Substitutions in a minibinder against a Staphylococcus LysR family regulator

The target was the LysR family transcriptional regulator substrate-binding protein from Staphylococcus, possibly a single domain of it.

Target sequence: MCYEYWFDEPFELVFSKNHPLAQSETINLNDLQQQHFYLLEPPGDTFDFKKNQIDPKQMDLSYVKDRESIMNFIATSDNVAICPQSYMKKVNSDIYPHIQLPNASRTIGIYAKKQYHIDNFFNILQISK

Starting binder sequence: MPLSNAIVIPLNLGSDDEDDKVYLAITPDGNPETAEKAFEEQKEKYTLEESRKRLEEFLDELF

Structure prediction before any mutation:
């Protein structure tokens, strides 16, 4: 099988407008360790705490099956979520303020049996590698 | 939860031949081995219609 990198997508920390973090422009590791997270059940958004130098065993996590439930839970609490940056383009930032997580991203790539099919995918989309 | 932390979505490019199929691979690390593991776990999970729908949702999020 052949694989080709396409791009990385950052993750955003998401919370209610009344959350203490709504007054901050940046976030550090200590802030993350103090939070309760609602996350999608794996594979979810493909977020990995270890890639962000965070031991998931030290985190307070709840896994939920759907994103709509997560957004409702954080809207009425001091709990937080992690969402891909592209998803946040679809939400109202006045209701759901968010801060980009440092050094947190997922990788999008193309996977196929033959390199020709990967090359054809990029040609059809008229995307320069 | 034994599933890999990765997603593989078949792209419908007009062929049903498995050898001609192309997949979108979403991984935490960009490692081809992570994509391969997710492929083996998920390759029969989605119908053609479900795959097209997931791709459209993903592209709408990006663009």

All structures and binding effects described here were predicted by computation, and none was measured.

The first mutant was A6->I + P28->R + L62->T. Binder A6 had grazed target P43 and T46, P28 had contacted target D48 and K51, and L62 had rested on target F7. This variant was predicted to bind about as well as the starting sequence, which remained the parent. The pose shifted, and R28 lay against target I108 and the like-charged R106, with a backbone hydrogen bond to T46. T62 still touched target F7, while I6 found no steady partner. Gains and losses may have cancelled.

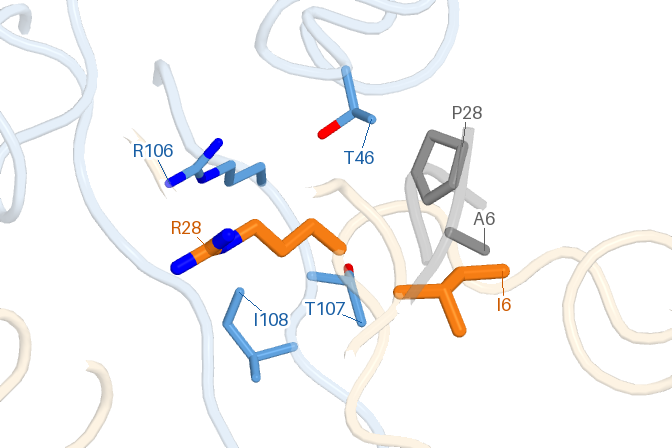
P28->R and A6->I (old binder overlaid on the new pose) near target T46, R106, T107 and I108, with old side chains gray, new ones orange and target residues blue. Dashes in these pictures mark polar contacts in a single prediction; a bond that most other predictions lack is treated as absent in the text.

I7->N changed a residue in the binder's first strand that had packed against target P43 and T46. The mutant was a far stronger predicted binder and became the parent sequence. N7 stayed against target P43 and hydrogen-bonded to the backbone of G44. A small amide probably suited the exposed backbone of this loop better than a hydrocarbon did.

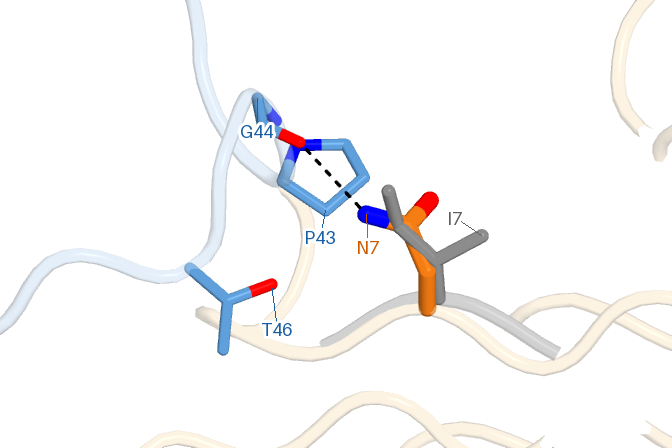
I7->N beside target P43, G44 and T46.

In Y23->I + F58->Q, the binder's old tyrosine had paired its backbone with target Y111 and leaned against it, and the phenylalanine had covered target I108. With these substitutions, binding was expected to be much poorer, and the parent was kept. I23 preserved the Y111 contacts, but Q58 left I108 and only brushed target R106. Lost hydrophobic cover was a plausible cause, though neither change was tested alone.

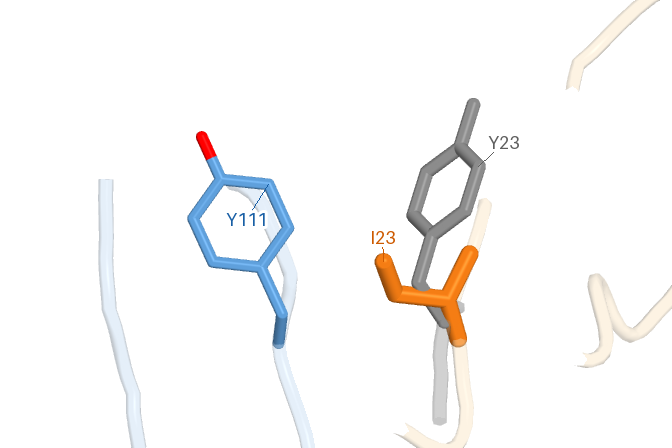
Y23->I beside target Y111.

D29->E + E61->R altered a loop residue that had skimmed target K51 and T107, and a second-helix glutamate that had formed salt bridges with target R67 and R106. The variant was modelled as a worse binder than the parent and was dropped. E29 settled against target K51, while R61 touched target S86 and Y87 without the salt bridges. A positive charge probably fitted poorly near those arginines.

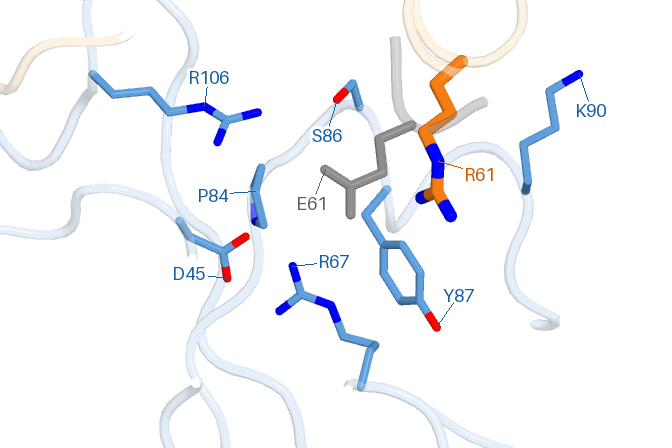
E61->R among target D45, R67, S86, Y87 and R106.

For D19->L + A25->D, binder D19 had made a salt bridge with target K113, and A25, in the second strand, had paired its backbone with target G109. The mutant was a much weaker predicted binder and was discarded. No reliable pose emerged, so its contacts were unknown. Removing the salt bridge or forcing a charge into the strand pairing could each have been responsible.

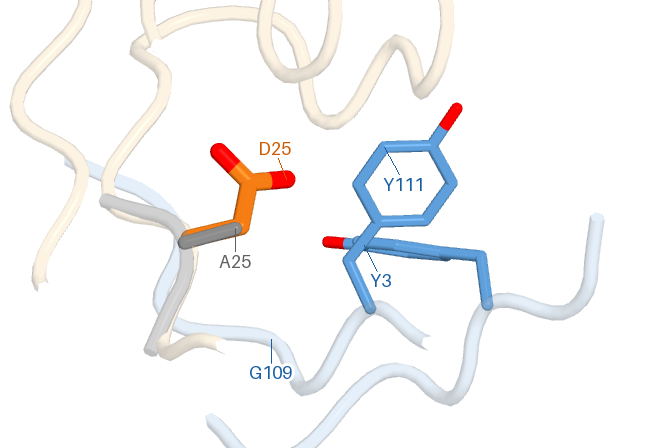
A25->D near target Y3, G109 and Y111.

Next came A6->G + F39->Y + S51->N. Binder A6 had lightly touched target P43 and T46, first-helix F39 had lain against target M1 and Y111, and S51 had no lasting contact. Binding was predicted to improve, and this became the parent sequence. The substituted positions kept their partners, so their contacts did not explain the gain. Elsewhere, binder D20 gained a salt bridge with target K114, while N7 lost its bond to target G44.

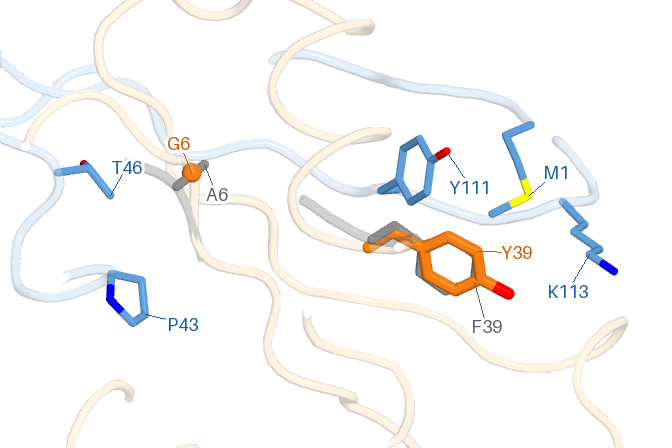
F39->Y and A6->G with target M1, P43, T46 and Y111.

V22->I + E57->D changed a loop valine that had rested on target A112 and H117, and a helix residue without steady target contact. The variant was a better binder than the parent in the predictions and replaced it. I22 packed against target H117, and D57 stayed clear. Binder N7 regained its bond to target G44, and Q42 reached target P43. The larger side chain at 22 may have seated the loop better, but its effect was not isolated.

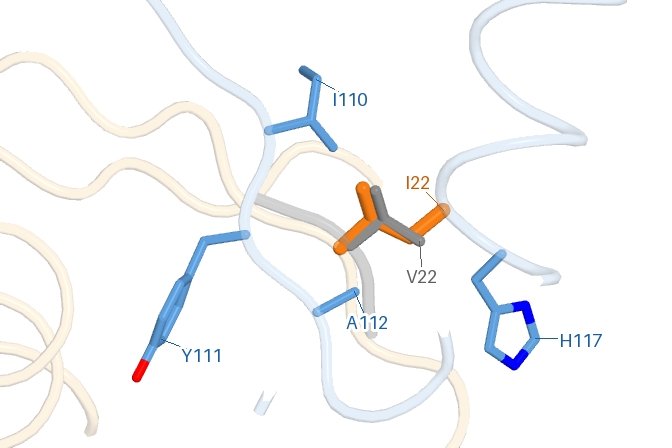
V22->I near target I110, Y111, A112 and H117.

S15->V + E44->D involved binder loop residues with no consistent target contact. The mutant was computed to be about equally effective, and the parent stood. Neither new side chain engaged the target, which probably accounted for the indifference.

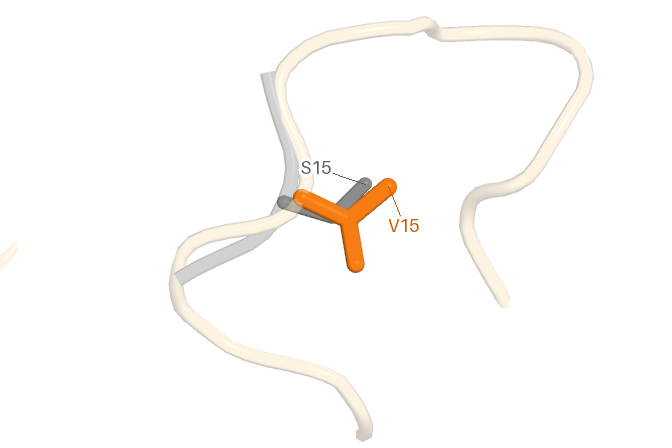
S15->V, with no target residue close enough to draw.

In I22->A + Y46->D, binder I22 had leaned on target H117, and Y46 had grazed target P43. Binding was expected to be far poorer, so neither substitution was kept. A22 still touched H117, but D46 had no stable contact, and binder N7, Y39 and Q42 lost contacts with target G44, M1 and P43, respectively. Reduced bulk at 22, or loss of an aromatic that supported the binder's fold, may have been the cause.

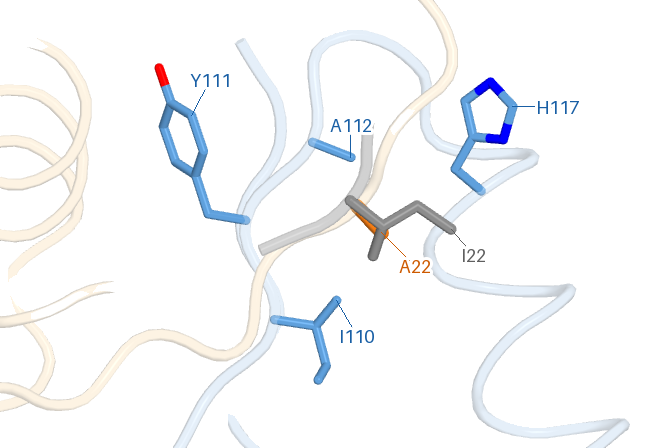
I22->A near target I110, Y111, A112 and H117.

V8->I + D16->E + E44->D replaced binder residues that had not steadily touched the target. The variant was predicted to bind about as well as the parent, which was retained. The new residues also stayed off the interface, and such conservative swaps presumably disturbed little.

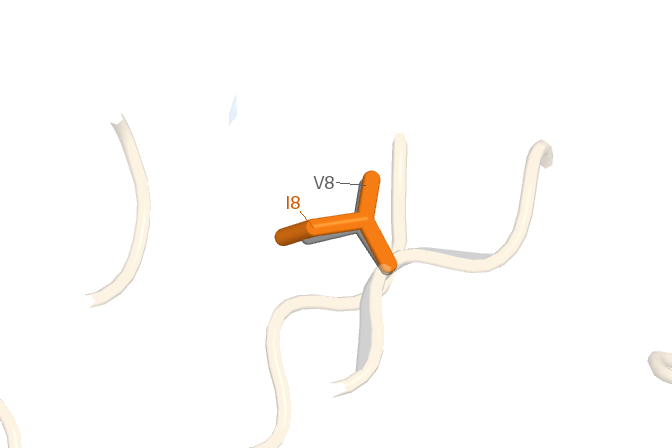
V8->I, with no target residue within drawing range.

K45->E reversed the charge of a binder loop residue with no lasting target contact. The mutant was a far weaker predicted binder and was set aside. E45 made no steady contact either, yet binder N7, Q42 and D60 lost their links to target G44, P43 and K90, respectively. Local contacts offered no explanation, and an indirect effect on fold or overall charge was possible.

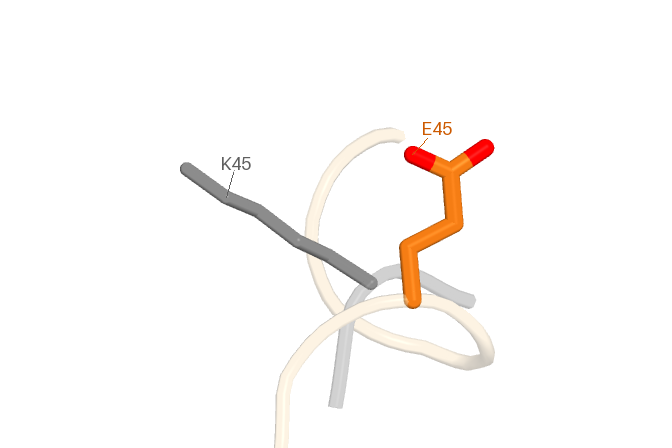
K45->E, with no target residue near enough to show.

E61->Q neutralized the binder glutamate that had paired with target R67, contacted S86 and Y87, and sat near the like-charged D45. Binding was predicted to be poorer, and the parent was kept. Q61 hydrogen-bonded to target S86 and stayed against Y87, but the salt bridge was gone. Since glutamine is nearly the same size, this result and the earlier arginine suggested that the negative charge mattered.

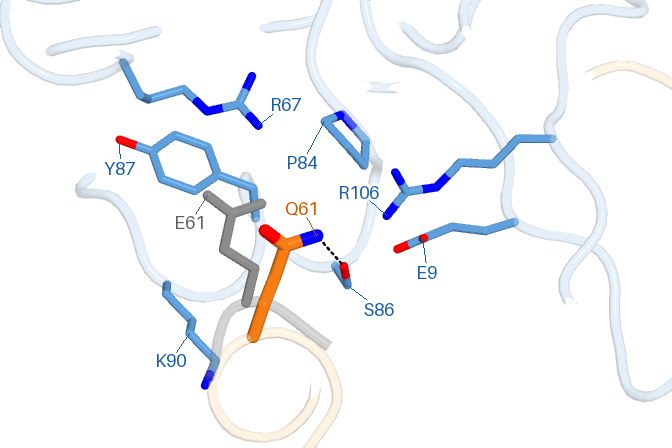
E61->Q among target R67, S86, Y87 and R106.

E56->K reversed a charge on the binder's second helix, at a position without steady target contact. The variant was modelled as roughly as good a binder as the parent and was not adopted. K56 also stayed clear of the target. Binder contacts with target P43, G44 and I108 dropped out, suggesting that such losses alone did not decide an outcome.

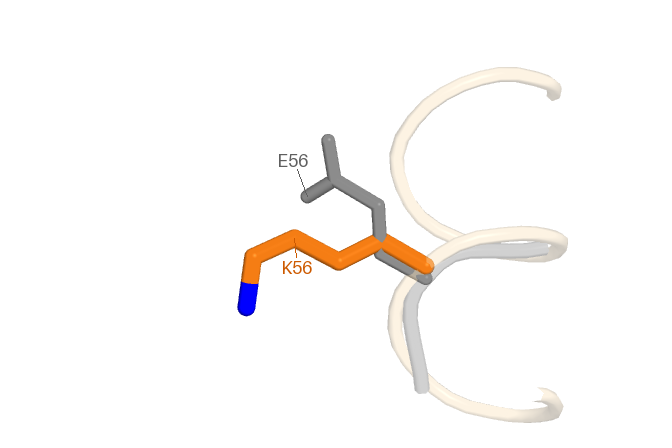
E56->K, with no target residue close enough to draw.

In L3->P + I26->V, binder L3 had no stable contact, while second-strand I26 had packed against target T46, R106 and I108. The mutant was predicted to be about equally effective, leaving the parent in place. P3 remained free and V26 kept the same partners, so a smaller branched hydrophobic residue appeared sufficient.

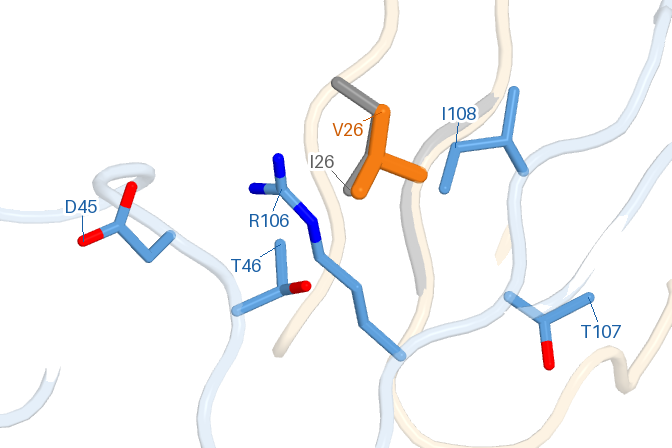
I26->V against target T46, R106 and I108.

S4->T + I26->R changed a loop serine with no lasting contact and the same isoleucine, which had lain against target T46, R106 and I108. Binding was expected to be poorer, and the mutant was dropped. T4 made no steady contact, while R26 kept only the packing on I108 and brought its charge close to target R106. Repulsion and lost packing were the likely reasons.

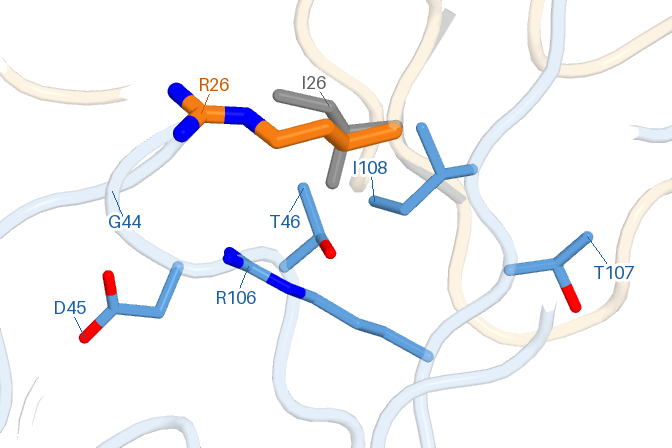
I26->R near target T46, R106 and I108.

K21->Q replaced a binder loop lysine that had only skimmed target Y111, A112 and K113. The variant's predicted binding was about level with that of the parent, which stayed. Q21 brushed the same residues, so the charge here seemed to matter little.

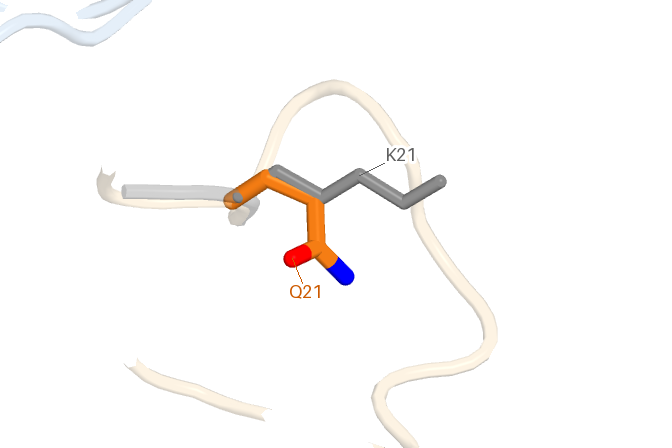
K21->Q, with no target residue drawn.

For N7->I + I26->V + Q42->V, binder N7 had hydrogen-bonded to the backbone of target P43 and G44, I26 had contacted target T46, R106 and I108, and Q42 had rested on target P43. The mutant was a much weaker predicted binder and was rejected. I7 packed against P43 and T46 without hydrogen bonds, V26 kept its partners, and V42 lost contact. Because V26 had been tolerated earlier, undoing the favorable asparagine was the likeliest cause, although V42 may have contributed.

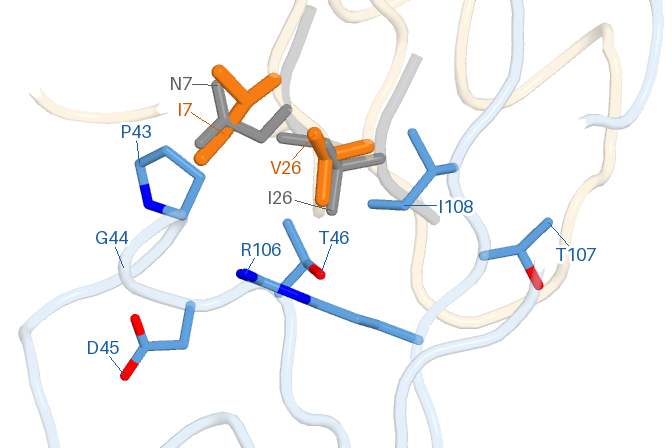
I26->V and N7->I with target P43, G44, T46, R106 and I108.

The best design carried A6->G + I7->N + V22->I + F39->Y + S51->N + E57->D. It had a confidently modelled interface and was predicted to bind far better than the starting sequence.

Final binder sequence: MPLSNGNVIPLNLGSDDEDDKIYLAITPDGNPETAEKAYEEQKEKYTLEENRKRLEDFLDELF

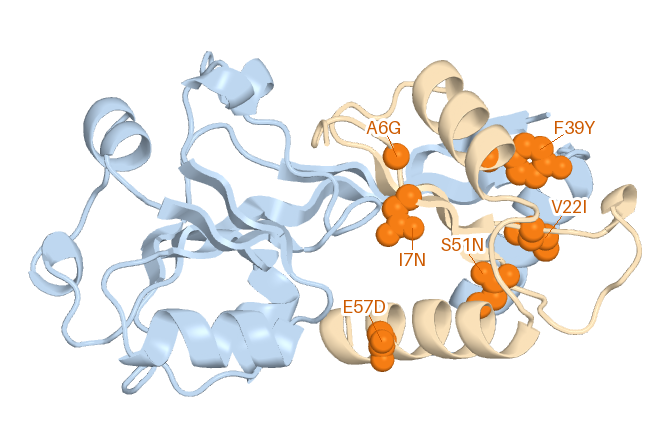
The final complex, with the target pale blue, the binder pale orange and side chains that differ from the start shown as orange spheres.

Overall, the predictions favored a binder strand whose Y23, A25 and T27 paired with the backbone of target Y111, G109 and T107, with isoleucine or valine at 26 against target T46, R106 and I108. The clearest single-substitution evidence supported asparagine at binder 7, beside target P43 and G44, and glutamate at 61, facing target R67. Grouped substitutions pointed less firmly to a bulky hydrophobic residue at 22 against target H117, aromatics at 39 and 58 against target Y111 and I108, and aspartate at 19 near target K113.

The predictions disfavored isoleucine at binder 7, loss of the negative charge at 61, and glutamate at 45, even though that position lay off the interface. Arginine at 26, aspartate at 25 or 46, alanine at 22 and glutamine at 58 also appeared in weaker predicted binders, though always alongside another substitution.